# Minibinder variants against protein adenylyltransferase

Target, protein adenylyltransferase: MISPHQKEYSSREEILSELKGLHGKLESEYHVQEIGLFGSIVRGDATDSSDIDILVSFSQIPDLFTFIRLEHYLTEIFNKKVDLVLKDSLKPYIRKYILSEVVYA

Starting binder: PPKYTLEEILKIVYEHFKKNQEAKKNGERIEFTEEMLRESRLQFKEYGANEVIRAAREYREAQ

The predicted pose of the binder on its target:
């Protein structure tokens, strides 16, 4: 029997809706300024084994504790591995591509 | 300059993370010291975010 906890997020709309609901906590507890989806989930070529690619920016330079806690927290929420990517760390040509496809929550 | 190597900070951060997961079962939260928060942020400034994130992921996967 499949657990009814409903943590298998299969669409970008479901993931975006959850991120929107978390907005207050993300902003106040984790200092998140922007958060969005990109990668295979957004392009529609994700599989059951695909990671969730999340782009984030912070209102201040993050400490490692906050970054690691945030990545873990989101992984627990979605019950899938989350690859958290810092927007300001992207190299110019990769940044242009990711920003063209990212969907912000 | 950073007081700790990146590997030393990662060990401290993940050990604290594990302790905090246990404390959470009792409704508690273990705070970091301001010194540790500062030292952790210095890793991003010293190595750049790409290297810090890569190293953190490698450390996590080795756990």
């Amino acid at each position: 029997m499949i657990s009814p906890h409903q943590k298998e997020y299969s669409s970008r709309e479901e993931i975006l809706s959850e991120l929107k609901g978390l907005h207050g906590k993300l902003e106040s507890e984790y200092h998140v300024q922007e958060i969005g989806l990109f990668g295979s989930i957004v392009r529609g070529d994700a599989t059951d084994s695909s990671d969730i690619d999340i782009l984030v920016s912070f209102s201040q330079i993050p400490d490692l504790f906050t970054f690691i806690r945030l990545e873990h927290y989101l992984t627990e929420i979605f019950n899938k591995k989350v690859d958290l990517v810092l927007k300001d760390s992207l190299k110019p040509y990769i940044r242009k591509y990711i920003l063209s496809e990212v969907v912000y929550a | 300059p950073p007081k700790y190597t990146l590997e030393e900070i990662l060990k401290i951060v993940y050990e604290h993370f594990k302790k905090n997961q246990e404390a959470k079962k009792n409704g508690e939260r273990i705070e970091f010291t301001e010194e540790m928060l500062r030292e952790s942020r210095l890793q991003f400034k010293e190595y750049g975010a790409n290297e810090v994130i890569r190293a953190a992921r490698e450390y996590r996967e080795a756990q």

All structures here were modeled rather than measured, so every effect on binding is a prediction too.

## The loop and first helix

The first step changed the binder's phenylalanine 32 to proline, and it came out far ahead of the start in the prediction. This position lies in the loop between the first two helices, and both side chains rested against the target's Phe65. Since the partner stayed the same, the contacts did not explain the gain. Proline restricts the backbone and may have held the loop in a useful shape. This variant became the incumbent, the design to beat and the base for further edits.

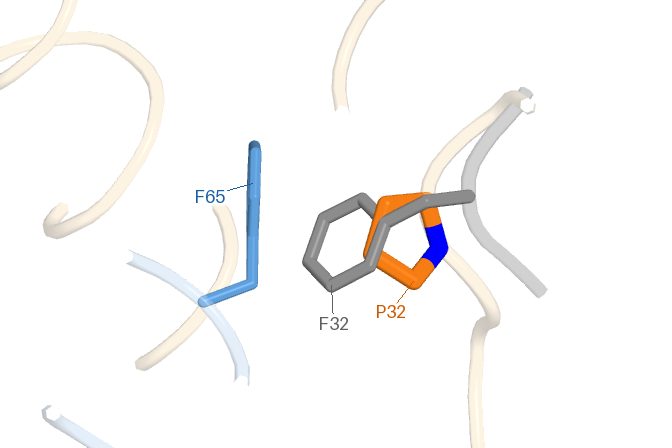
Phenylalanine 32 to proline, with the old side chain in gray, the new one in orange and the target's Phe65 in blue. Only one of the repeated predictions is pictured each time, with dashes for its possible hydrogen bonds; only those that persist from model to model count as bonds in the text.

Next, isoleucine 9 to phenylalanine and asparagine 20 to glutamate, both in the first helix, together came out ahead. Ile9 had only grazed the target's Leu64, whereas Phe9 lay against both Leu64 and Phe65. Asn20 had no lasting partner, and Glu20 formed a salt bridge with the target's Arg69. Better hydrophobic coverage or the charge pairing could have outweighed packing lost elsewhere, but the step did not separate them. Both edits were kept.

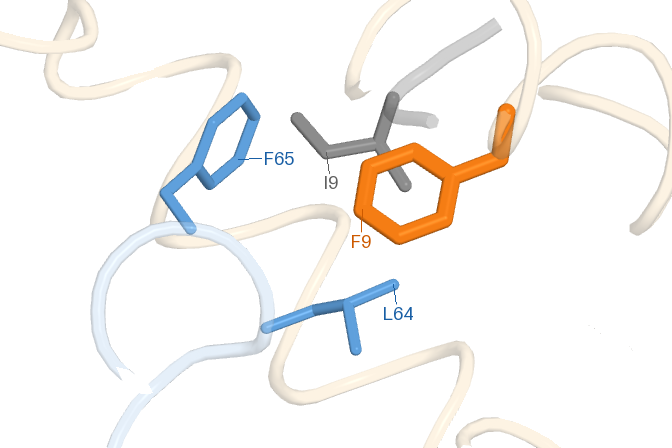
Isoleucine 9 to phenylalanine, beside the target's Leu64 and Phe65.

Changing phenylalanine 17 to aspartate also put the design ahead in the prediction. The ring had leaned on the target's Ile68 and His72. Aspartate gave up Ile68 but stayed against His72 and hydrogen bonded to it, suggesting that a short polar partner suited this histidine. The edit was carried forward, although the binder's Glu20 lost its salt bridge in this model.

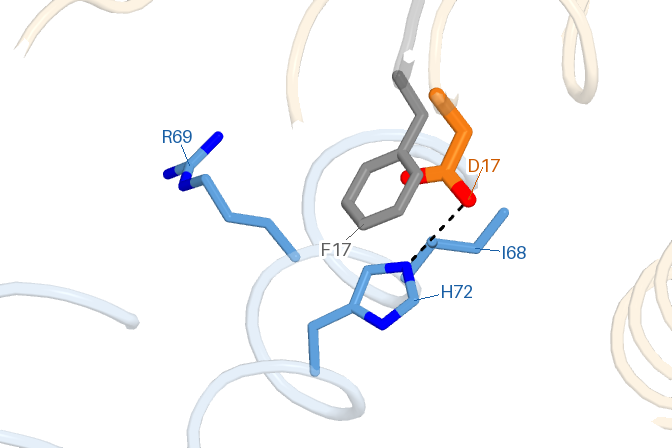
Phenylalanine 17 to aspartate, with the target's Ile68, Arg69 and His72.

At the same position, aspartate 17 to tyrosine fell behind the incumbent. Tyrosine still touched the target's His72 but made no hydrogen bond to it. That loss plausibly mattered more than the return of the binder's Glu20 salt bridge, and Asp17 stayed.

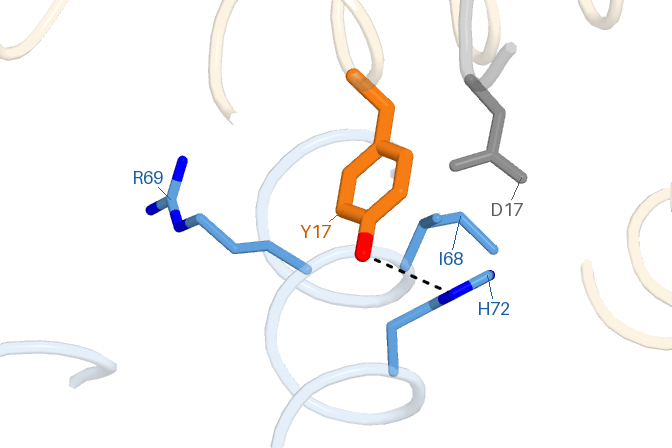
Aspartate 17 to tyrosine, with the target's Ile68, Arg69 and His72.

One helical turn along, glutamine 21 to leucine came out about level. Either side chain sat against the target's His72, so making this contact more hydrophobic apparently offered little. The incumbent kept Gln21.

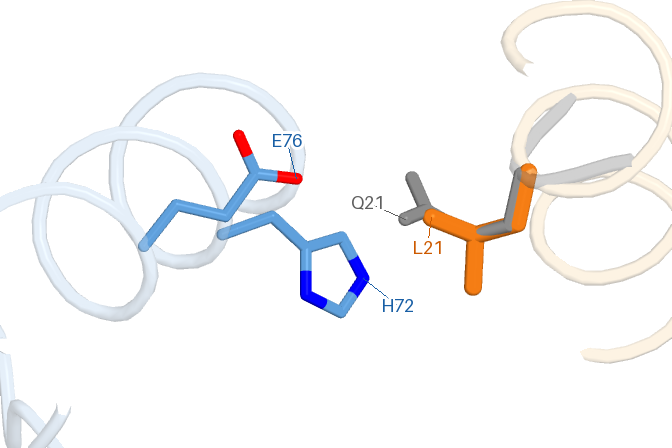
Glutamine 21 to leucine, near the target's His72 and Glu76.

## The third helix and the loop

In the third helix, alanine 49 to glutamine came out behind in the prediction. Alanine had only brushed the target's Leu86 and Ser89, while glutamine reached the target's Ile61. Meanwhile the binder's Asn50 lost its packing and backbone hydrogen bond at the target's Leu86, bonding to the backbone of Asp88 instead, and the binder's Glu51 lost its salt bridge to the target's Lys91. The new contact seemed to come at its neighbors' expense, and the edit was dropped.

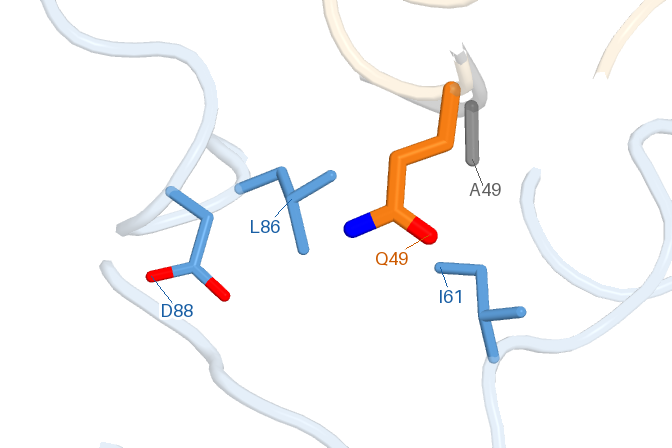
Alanine 49 to glutamine, with the old binder laid onto the new pose and the target's Ile61, Leu86 and Asp88 drawn.

Alanine 56 to valine left the prediction essentially unchanged. Both residues touched the target's Leu64, and the extra bulk found no new partner. Ala56 remained.

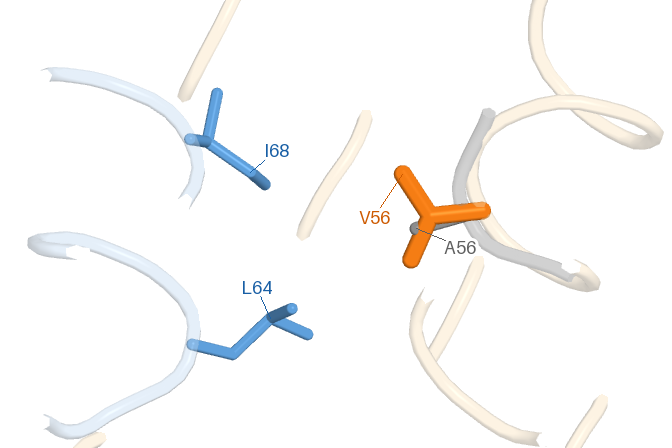
Alanine 56 to valine, beside the target's Leu64 and Ile68.

Back in the loop, proline 32 to isoleucine finished behind. Isoleucine kept the contact with the target's Phe65 and added one with Arg69, though the binder's Arg29 stopped packing there and its Asn50 let go of the target's Leu86. Proline, which stayed, had now beaten two larger hydrophobic residues, consistent with backbone shape mattering more here than side-chain size.

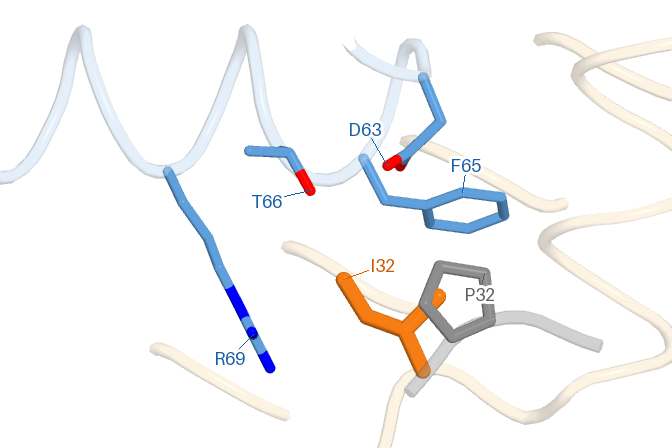
Proline 32 to isoleucine, with the target's Asp63, Phe65, Thr66 and Arg69.

## Around the target's Asp63 and Leu64

The next step paired arginine 29 to lysine with phenylalanine 44 to alanine, and it came out behind. In the loop, Arg29 had lain against the target's Arg69 despite their like charges. On the second helix, Phe44 had covered the target's Ile61, Asp63 and Leu64. Neither replacement held a steady contact, and the binder's Phe9, Leu37 and Ser40 also lost packing in this area. Removing the ring was a plausible cause, but the edits were not tested separately. Neither was kept.

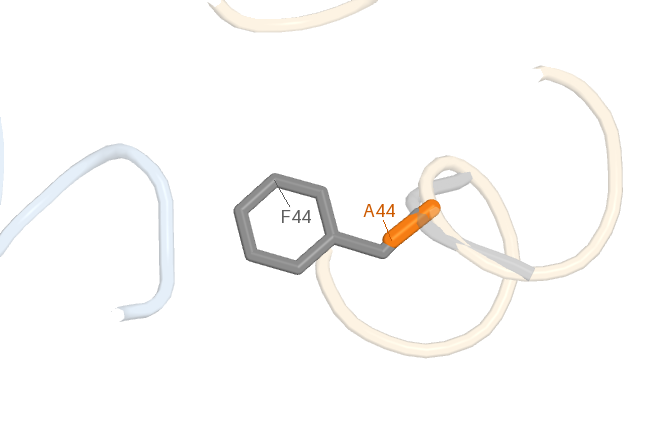
Phenylalanine 44 to alanine, with the old binder laid onto the new pose and no target residue near enough to draw.

The prediction placed phenylalanine 44 to tyrosine behind as well. Tyrosine kept the ring's partners, added the target's Pro62, and hydrogen bonded to the backbone of Pro62 and Leu64. Farther away, however, the binder's Asn50 and Glu51 lost their hold on the target's Leu86 and Lys91. Accommodating the hydroxyl may have shifted how the whole binder sat, so richer local contacts were a poor guide.

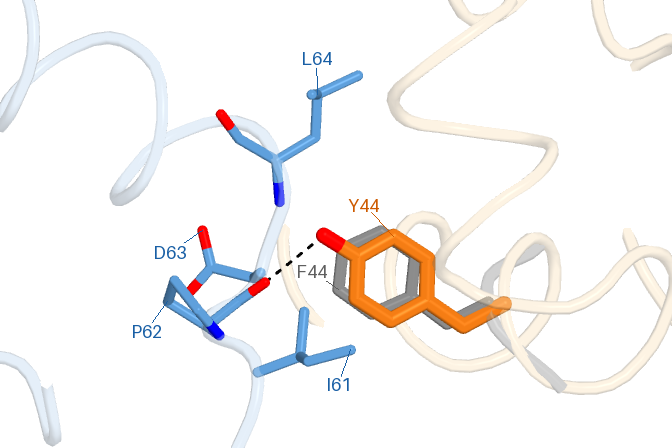
Phenylalanine 44 to tyrosine, with the old binder laid onto the new pose beside the target's Ile61, Pro62, Asp63 and Leu64.

With phenylalanine 44 to methionine, the design again trailed the incumbent. Methionine touched the target's Pro62, Asp63 and Leu64 but not Ile61, and the same third-helix contacts disappeared. A rigid, nonpolar ring seemed to seat the binder better than either a flexible chain or a ring with a polar tip. Phe44 was retained.

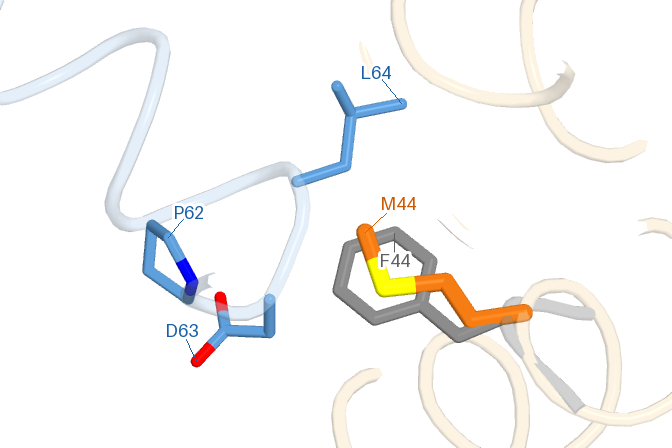
Phenylalanine 44 to methionine, with the old binder laid onto the new pose beside the target's Pro62, Asp63 and Leu64.

## The target's helix and neighboring strand

Valine 13 to alanine and arginine 57 to leucine, made together, came out far behind in the prediction. On the first helix, Ala13 still touched the target's Leu64 and Phe65, as valine had. On the third, Arg57 had formed salt bridges with the target's Glu71 and Asp83 and a hydrogen bond to the backbone of Leu84. A leucine side chain can do none of that, and it only skimmed the surface. The contacts pointed to the lost arginine, but the smaller residue at 13 could also have contributed. Both edits were discarded.

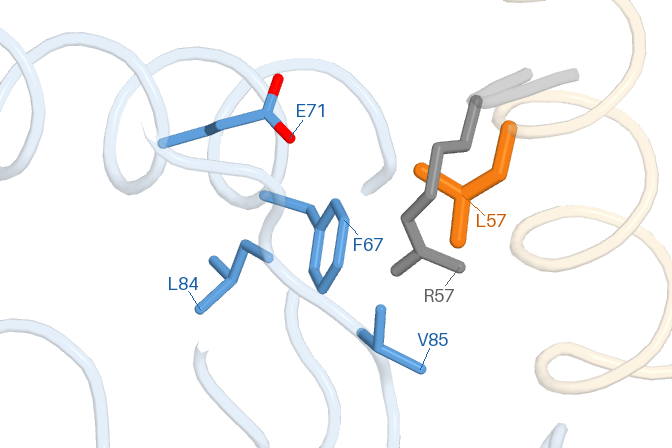
Arginine 57 to leucine, with the old binder laid onto the new pose and the target's Phe67, Glu71, Leu84 and Val85 drawn.

Changing aspartate 17 to leucine sent the design far behind. Leucine settled against the target's Phe65 and Ile68 and left His72 altogether. Aspartate, which stayed, had now outranked phenylalanine, tyrosine and leucine. It alone hydrogen bonded to the histidine, a likely reason for its advantage.

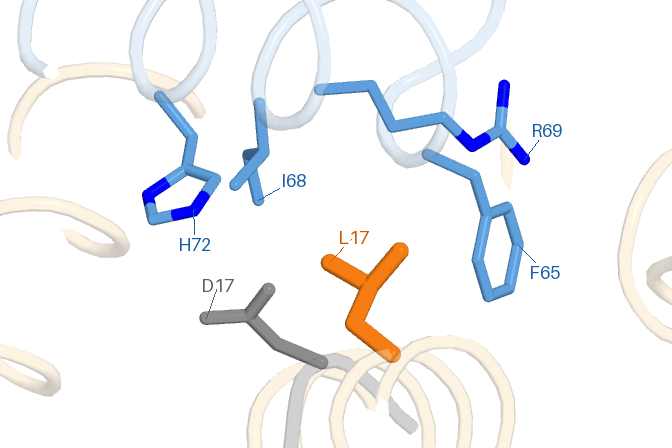
Aspartate 17 to leucine, with the target's Phe65, Ile68, Arg69 and His72.

## The target's loops and Arg69

On the second helix, arginine 41 to tyrosine came out ahead in the prediction. In the incumbent, the arginine had no persistent contact with the target. Tyrosine lay against the target's Pro62 and Asp63 and hydrogen bonded to the backbone of Ile61 and Asp63, while the binder's Glu20 regained its salt bridge. A ring tipped with a hydroxyl probably suited this loop, which offered both a surface to cover and accessible backbone groups. The variant became the incumbent.

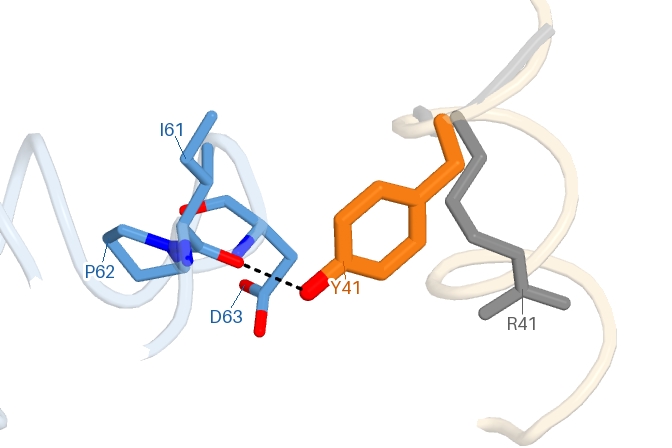
Arginine 41 to tyrosine, beside the target's Ile61, Pro62 and Asp63.

Histidine 16 to aspartate, in the first helix, landed far behind. Both residues touched the target's Phe65, and aspartate even added a salt bridge to Arg69, so the local contacts did not readily explain the drop. Placing a carboxylate against a hydrophobic ring may have been costly, and the binder's Asn50 also lost its hydrogen bond to the backbone of the target's Ser89. His16 stayed.

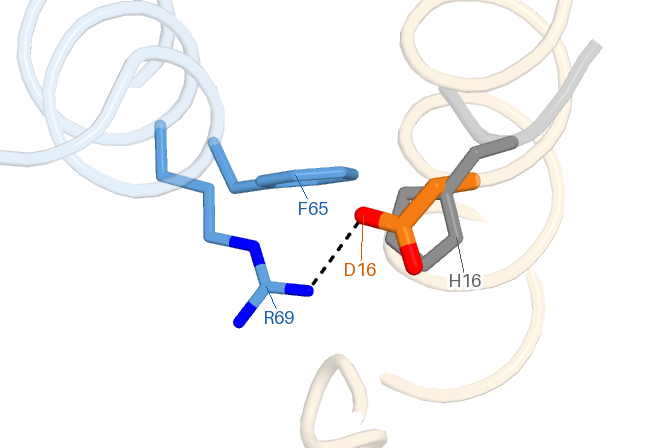
Histidine 16 to aspartate, with the target's Phe65 and Arg69.

Alanine 49 to histidine roughly tied with the incumbent. Where alanine had made only glancing contact, histidine rested on the target's Leu86 and hydrogen bonded to Ser89. The binder's Tyr41, however, lost its contacts with the target's Ile61 and Pro62. Gains and losses may have canceled, and the edit was not adopted.

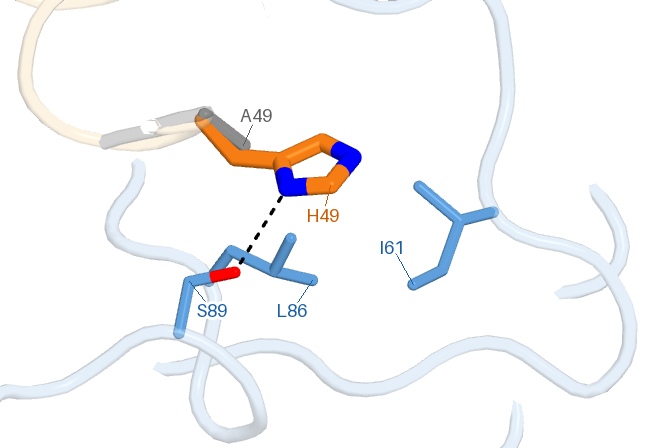
Alanine 49 to histidine, with the target's Ile61, Leu86 and Ser89.

In the binder's loop, arginine 29 to proline came out about even in the prediction. Proline had no steady partner, so both the packing against the target's Arg69 and the close approach of like charges went away. Arginine apparently contributed little on balance, but the incumbent stood.

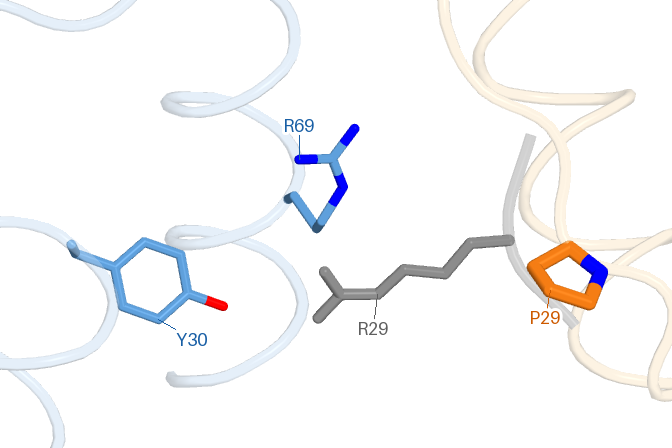
Arginine 29 to proline, near the target's Tyr30 and Arg69.

## The whole interface

The best design of the series came out far ahead of the start in the prediction. It carried isoleucine 9 to phenylalanine, phenylalanine 17 to aspartate, asparagine 20 to glutamate, phenylalanine 32 to proline and arginine 41 to tyrosine.

Its sequence: PPKYTLEEFLKIVYEHDKKEQEAKKNGERIEPTEEMLRESYLQFKEYGANEVIRAAREYREAQ

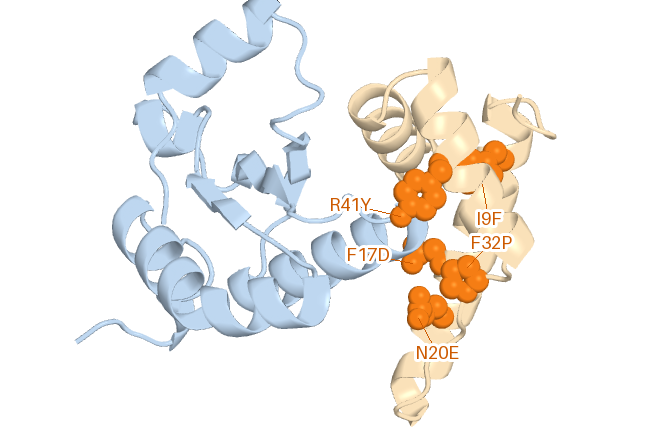
The final complex, with the target in pale blue, the binder in pale orange and the side chains that differ from the start as orange spheres.

The predictions favored a binder that covered the target's Leu64 and Phe65 with mostly nonpolar side chains, here Phe9, Val13, Pro32, Met36 and Phe44, with His16 alongside. Among the residues tried, proline was preferred at 32 and phenylalanine at 44.

Around that patch, they favored specific polar partners: aspartate at 17 for the target's His72, and tyrosine at 41 for the target's backbone at Ile61 and Asp63. The best model also paired the binder's Glu20 with the target's Arg69, and the binder's Arg57 with the target's Glu71 and Asp83, though neither position was tested alone. Single edits at binder positions 21, 29 and 56 made little difference.

The predictions disfavored bulky hydrophobic or aromatic residues at 17, aspartate at 16 and glutamine at 49. Several variants that fell behind gained a local contact while loosening the hold of the binder's Asn50 and Glu51 on the target's stretch from Leu86 to Lys91, so the favored additions were those that left that end of the interface intact.